Designing a minibinder against the ChsH2 C-terminal OB-fold domain-containing protein

This site asks a helical binder to cover nonpolar side chains on a set of β-strands while also accommodating the serines, backbone groups and charged residues around them. The target was a ChsH2 C-terminal OB-fold domain-containing protein from Pseudomonadota, possibly a single domain of it.

Target sequence: MIEKPDYPQPFEDEDNAAFLAGWREGKLLLQRSREGGPAFFYPRPICPYTGSTDLIWTEASGRGEIVSFSLITRPNHPSFNEEVPIILAEIALEEGASLLGRVITADPAAVKSKAKVETLPLPEAARYPLPTFRIA

Starting 89-residue minibinder: MSEKEKKALKKQFFDTLEMLIEDNDGDPELVDIFKRAIEFYEKNPDDLDDMIVKLRFALLITDDEEDIAYFVRQYSRRLVEKLDREANQ

A model of the two together, with the target as the first chain:
């Protein structure tokens, strides 16, 4: 059993339940219209490209690259205190969707625009309540 | 997300952009970026909803004013760069 910090937990609702359950299994889930079109992220009931409500969940590869990032030095929860600086990055997934994700690395110099990243595998992923990445 | 939380996050987001305009009044390029971001999000409620989800995620980690301002600045810059690219195609 992996030791988990007592991180703040995301609010679960009917829109994000499948996504959160997927991440607990080490999967990064995206949505798309059943009829076709680009995948998108930030769980929602309507496709922003087609207006369709007939949506399916698809598993992303977990691979992407850093668009930009911030270093968080004064987190608002004690669970982060020994992990400062927290690297929070906008990740462009190879599927075309993007999301905000934490990046875990022992080498801060590797954190830069266009750096390749991938989701953490289980069991490491289970430590984190939301998709979390490492330098690939 | 409750409607009350959503309204508060939207207010915080726009207040942060206004603060960035005031704090950078000596840099017309940055001021233009923040003013254009305000205009865009006022006209595009679906994009604003997406932006406040990102802000909510950052607030799970930090409530430091400088951390949040940097976050908002970076997204605003990328938005304006995207809009400029689309206008030139």
């Amino acid at each position: 059993m992996i030791e988990k910090p007592d991180y703040p937990q995301p609010f679960e609702d009917e829109d994000n339940a499948a996504f959160l359950a997927g991440w607990r299994e080490g999967k990064l889930l995206l949505q798309r219209s059943r009829e076709g079109g680009p995948a998108f992220f930030y769980p929602r009931p309507i496709c922003p490209y087609t207006g369709s409500t007939d949506l399916i969940w698809t598993e992303a590869s977990g691979r992407g690259e850093i668009v930009s990032f911030s270093l968080i030095t004064r987190p608002n929860h004690p669970s982060f205190n020994e992990e400062v600086p927290i690297i929070l990055a906008e990740i462009a997934l190879e599927e075309g969707a993007s999301l905000l994700g934490r990046v875990i690395t022992a080498d801060p110099a590797a954190v830069k625009s266009k750096a390749k990243v991938e989701t953490l595998p289980l069991p490491e992923a289970a430590r984190y309540p939301l998709p979390t990445f490492r330098i690939a | 997300m409750s409607e009350k939380e959503k309204k508060a996050l939207k207010k915080q987001f726009f207040d942060t952009l206004e603060m960035l305009i005031e704090d950078n009044d000596g840099d017309p390029e940055l001021v233009d970026i923040f003013k254009r971001a305000i205009e865009f999000y006022e006209k595009n409620p679906d994009d604003l909803d997406d932006m406040i989800v990102k802000l909510r995620f950052a607030l799970l980690i930090t409530d430091d004013e400088e951390d949040i301002a940097y976050f908002v600045r970076q997204y605003s810059r990328r938005l304006v760069e995207k809009l400029d690219r689309e206008a030139n195609q």

The binder met the target through helix 3, helix 4 and the loop between them. All structures and binding effects here were computed, not measured. Each step was made on the working design, the best variant so far, and compared with it; mutations were carried forward only where stated.

1. I61F sent computed binding up sharply and entered the working design. Like the isoleucine, this helix 3 phenylalanine lay against the target's Ile72, Phe80, Ile86 and Leu88 and made a backbone hydrogen bond to its Asn76. The partners were the same, so the larger ring probably filled this hydrophobic patch better.

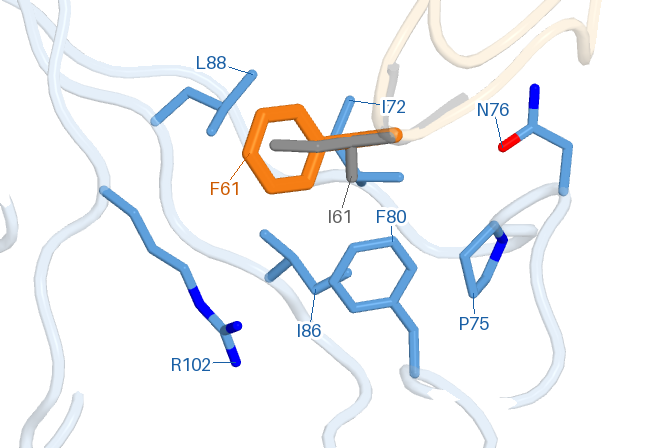
I61F, with the old side chain in gray, the new one in orange, and target residues including Ile72, Phe80, Ile86 and Leu88 in blue. Dashes in these pictures mark polar contacts in a single prediction; the discussion ignores those that don't recur across predictions.

2. E66D reduced predicted binding. Neither side chain at this helix 4 position held a steady contact with the target. The salt bridge from binder Lys54 to target Glu90 disappeared, but nothing local explained the result.

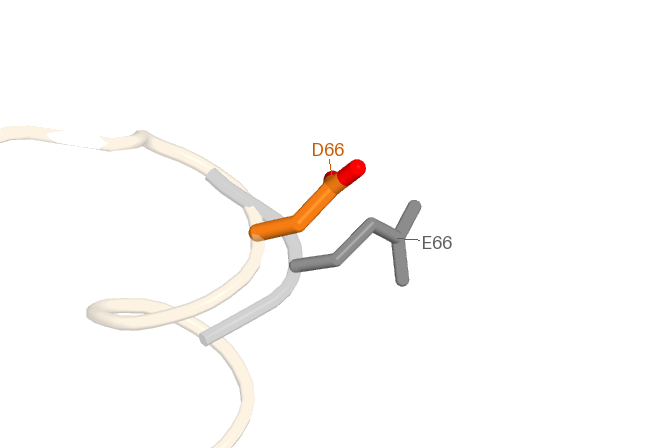
E66D, with no target residue near enough to draw.

3. With V53Y, computed binding went down. The helix 3 valine had rested on target Tyr42, and the tyrosine reached target Arg44 as well. In helix 4, binder Arg78 gained a hydrogen bond to target Ser68, while binder Gln74 lost its bond to the backbone of target Phe69. The extra bulk may have altered how the binder sat.

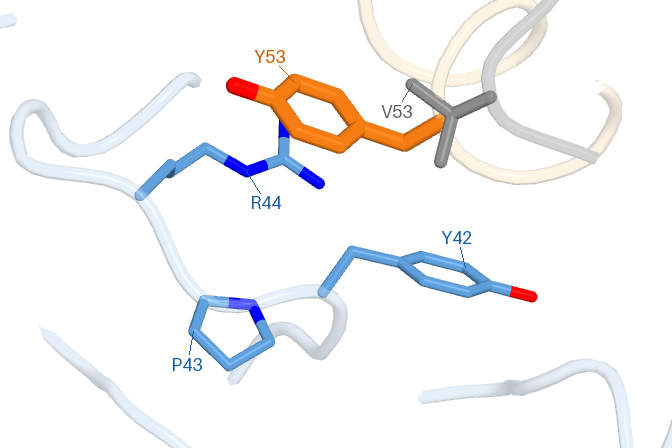
V53Y beside target Tyr42, Pro43 and Arg44.

4. Q74N improved predicted binding and was carried forward. The shorter amide in helix 4 kept the hydrogen bond to the backbone of target Phe69 and added one to target Ser70. Removing a methylene apparently placed it better along that strand.

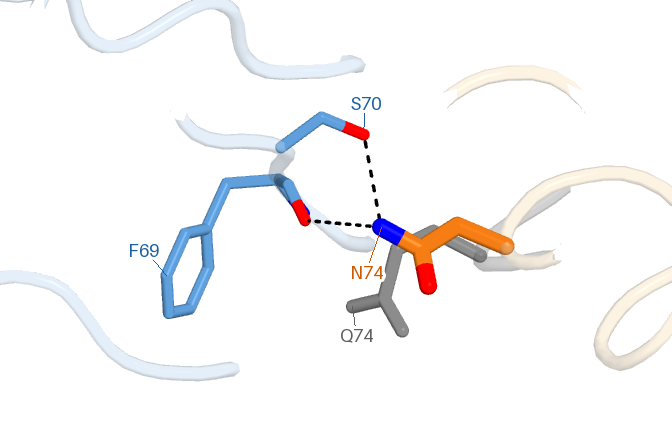
Q74N with target Phe69 and Ser70.

5. After D63S, computed binding fell steeply. Both aspartate and serine only grazed target Asn76 from the binder's connecting loop, so the contacts did not account for the loss.

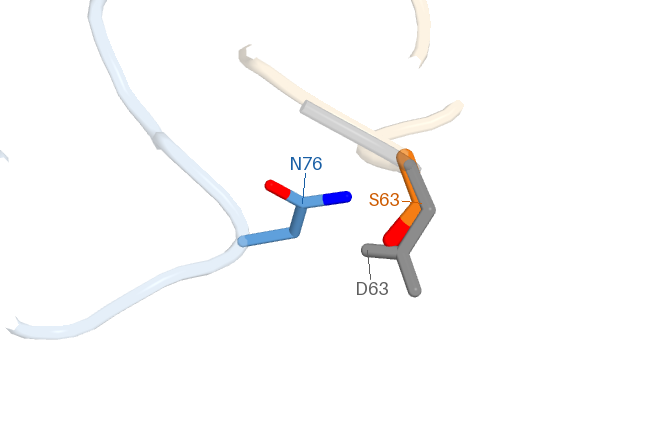
D63S next to target Asn76.

6. F71Y greatly reduced predicted binding. Either ring lay on target Leu100 from helix 4. Although binder Leu60 picked up target Pro10, binder Asp67 lost its hydrogen bonds to target Thr73, and binder Phe57 left target Gly101. The added hydroxyl was probably hard to accommodate in this nonpolar spot.

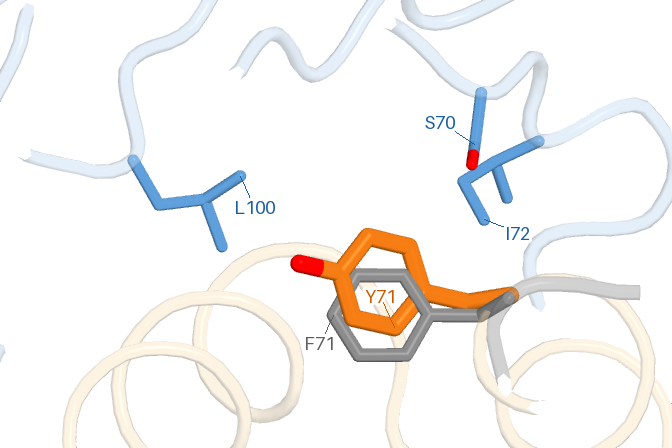
F71Y among target Ser70, Ile72 and Leu100.

7. R78K brought computed binding far down. From helix 4, arginine had stretched across the target's Val67, Ser68 and Glu90, whereas lysine touched only Ser68. Since the charge was conserved, lost surface coverage was the likelier cause.

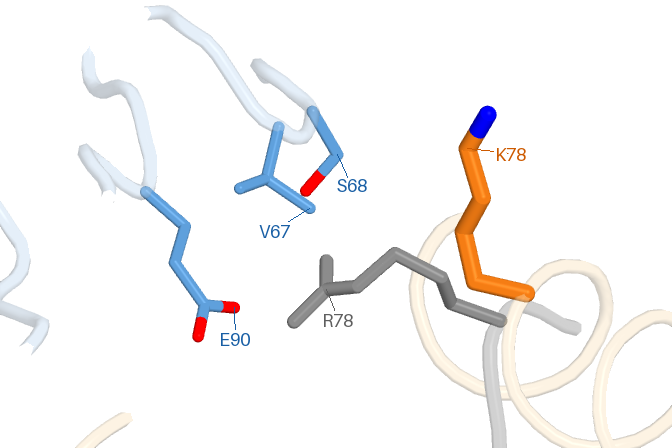
R78K with target Val67, Ser68 and Glu90.

8. R78Q left predicted binding about unchanged. Glutamine gave up target Glu90 but stayed against target Val67 and hydrogen-bonded to target Ser68, while binder Asp67 gained contact with target Arg74. Set beside the lysine result, this suggested that reaching Val67 mattered more than a positive charge.

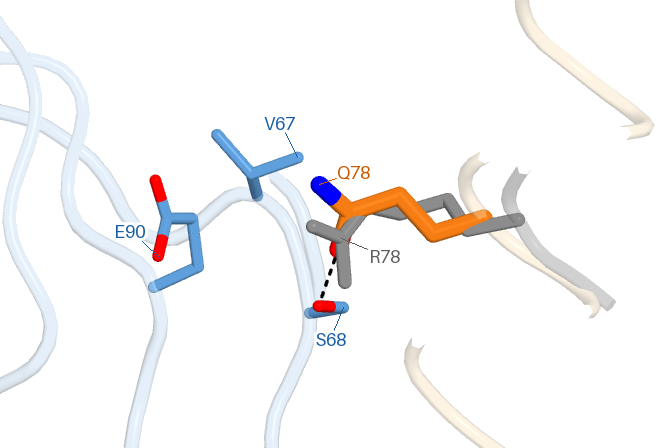
R78Q with target Val67, Ser68 and Glu90.

9. The loop mutations D63L/D64Q strongly reduced predicted binding. Leu63 moved onto target Leu88, and Gln64 met target Asn76 in place of the aspartate's salt bridge to target Arg74. The whole pose shifted, pairing binder Arg56 with target Asp13 and separating binder Lys54 from target Glu90. The loop may help set the binder's position, though neither mutation could be blamed alone.

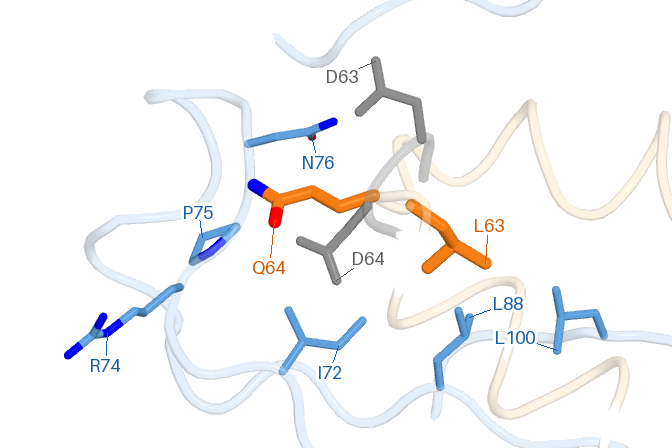
D63L/D64Q, with the old binder laid onto the new pose, near target Arg74, Asn76 and Leu88.

10. Computed binding dropped a long way with D50K/F71H. In helix 3, Lys50 leaned on target Tyr42, where aspartate had brushed target Arg44. His71 left target Leu100 for the target's Ser70, Ile72 and Leu88, hydrogen-bonding to the serine. Binder Lys54 also came off Tyr42. Lost nonpolar packing was a plausible cause, but this step did not separate the mutations.

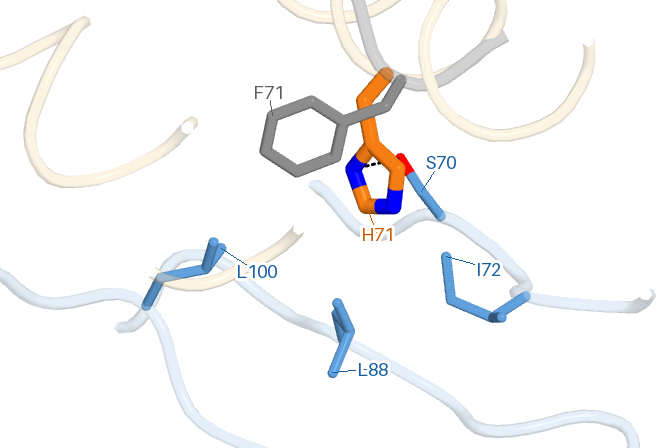
F71H among target Ser70, Ile72, Leu88 and Leu100.

11. F71Q cut predicted binding severely. Glutamine abandoned target Leu100, touched target Ile72 and hydrogen-bonded to target Ser70, while binder Asn74 lost its bonds to the target's Phe69 and Ser70. A polar side chain here seemed both to sacrifice hydrophobic contact and to compete with a neighbour.

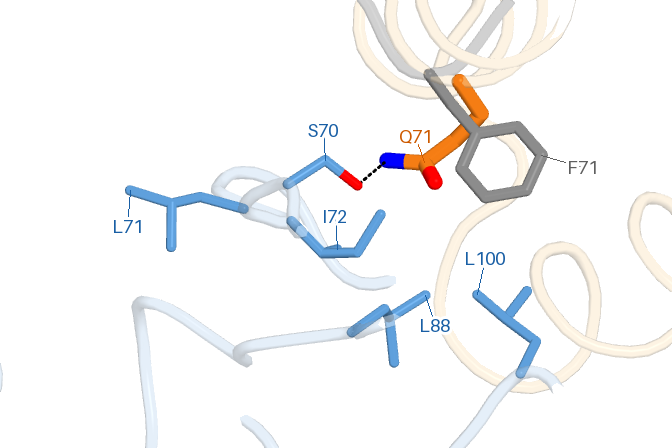
F71Q near target Ser70, Ile72, Leu88 and Leu100.

12. With F57L/R78Y, computed binding went up, and both mutations joined the working design. In helix 3, Leu57 kept the target's Leu100 and Leu130 but no longer reached its Leu88 or Gly101. Tyr78 covered the target's Val67 and Ser68 without touching Glu90. That fitted the idea that Val67 contact matters, but the contacts did not explain the gain, and the credit belonged to the pair.

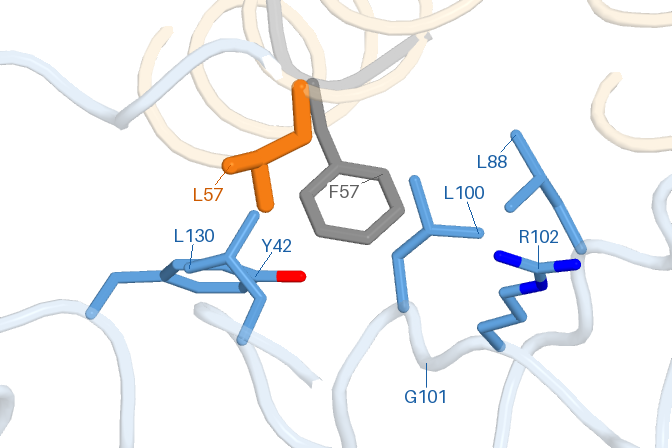
F57L with target Leu88, Leu100, Gly101 and Leu130.

13. N74H reduced predicted binding by a wide margin. Asparagine had hydrogen-bonded along the target's Ser68, Phe69 and Ser70. Histidine lay against the same stretch but bonded only to Ser68, which binder Tyr78 no longer touched. The ring probably could not reproduce the small amide's geometry.

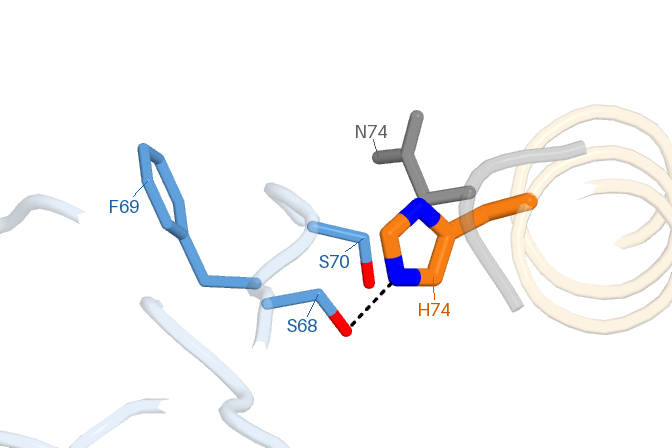
N74H along target Ser68, Phe69 and Ser70.

14. L30E/D63T made little difference to computed binding. Position 30, in helix 2, had no lasting target contact before or after. Thr63 hydrogen-bonded to target Asn76, which aspartate had simply rested against, and binder Phe61 gained target Arg102. At least in this combination, position 63 did not need a negative charge.

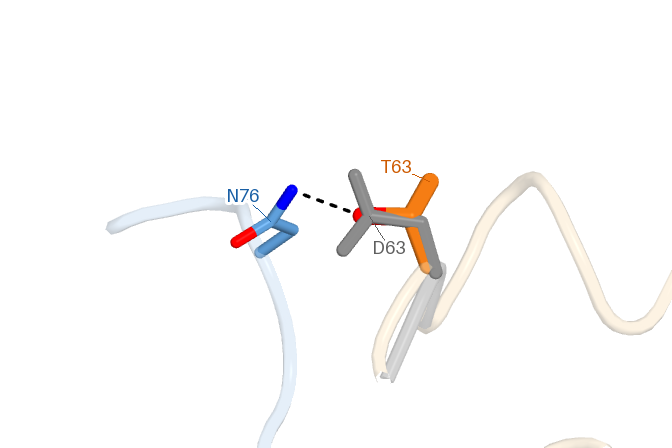
D63T next to target Asn76.

15. Predicted binding was essentially unchanged by Y75Q. The helix 4 tyrosine had lain against the target's Glu90 and Leu100 and hydrogen-bonded to Glu90. Glutamine kept only the hydrogen bond, while binder Tyr78 settled onto Glu90, perhaps making up for the missing ring.

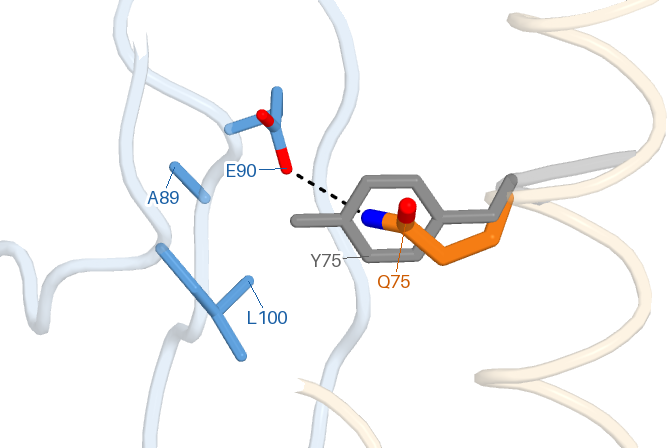
Y75Q with target Ala89, Glu90 and Leu100.

16. D64E lowered computed binding. The longer loop residue still touched target Arg74 but lost the salt bridge, and new contacts from binder Phe61 to the target's Arg102 and Leu130 did not compensate. Aspartate's shorter reach likely positioned the carboxylate better.

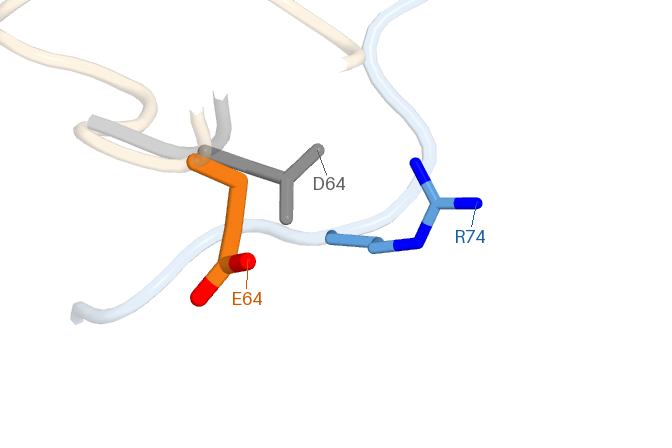
D64E beside target Arg74.

17. After Y75M, predicted binding stayed about level. Methionine touched target Glu90 without the tyrosine's hydrogen bond or its contact with target Leu100. Binder Lys54 and Phe71 added packing against target Glu90 and Ser70, respectively. Taken with the glutamine result, neither the ring nor the hydrogen bond appeared essential here.

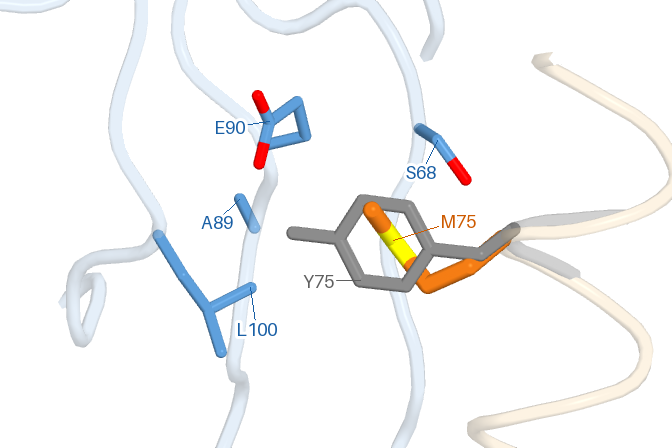
Y75M near target Ser68, Glu90 and Leu100.

18. K54Y drove computed binding down sharply. The helix 3 lysine had run along the target's Tyr42 and Leu100 and ended in a salt bridge to its Glu90. Tyrosine kept those partners and added target Leu99, but offered Glu90 a neutral hydrogen bond. Binder Leu57 also lost target Leu130. The extra packing probably could not replace the charge pair, and the bulk may have disturbed its neighbours.

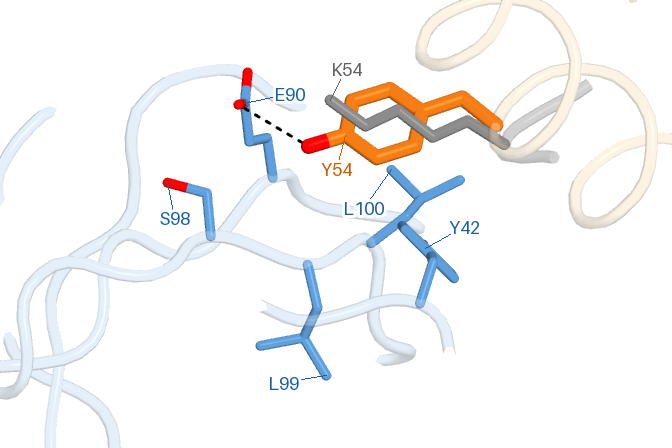
K54Y among target Tyr42, Glu90, Leu99 and Leu100.

The best design of the series carried F57L/I61F/Q74N/R78Y. Its predicted binding was greatly improved over the start, and its interface was modelled with confidence.

Final sequence: MSEKEKKALKKQFFDTLEMLIEDNDGDPELVDIFKRAIEFYEKNPDDLDDMIVKLRLALLFTDDEEDIAYFVRNYSRYLVEKLDREANQ

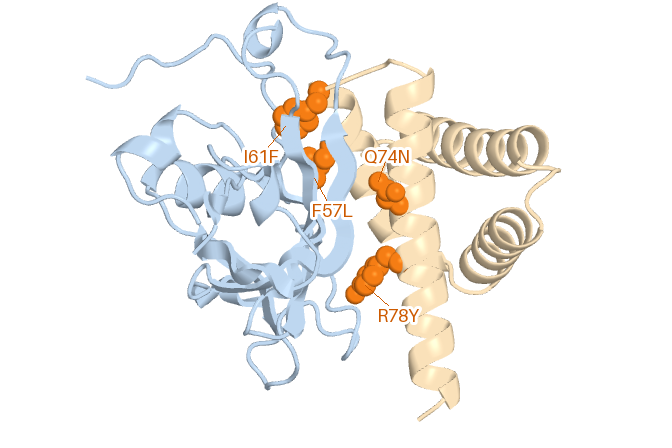
The final complex, with the target in pale blue, the binder in pale orange and the side chains that differ from the start as orange spheres.

For this target, the predictions favored a nonpolar centre: binder Phe61 against the target's Phe80, Ile86 and Leu88, and binder Phe71 and Leu57 on its Leu100. Around that centre they favored polar side chains of matching length and charge, namely binder Asn74 along the target strand from Ser68 to Ser70, binder Lys54 opposite target Glu90, and binder Asp64 opposite target Arg74. Binder position 78 did best with side chains that reached target Val67, while position 75 accepted tyrosine, glutamine or methionine.

The predictions argued against polar groups at binder position 71, tyrosine at 53 or 54, histidine at 74 and lysine at 78. Serine at 63 and the seemingly conservative D64E and E66D were also disfavored, so preserving polarity or charge alone was not enough to preserve computed binding.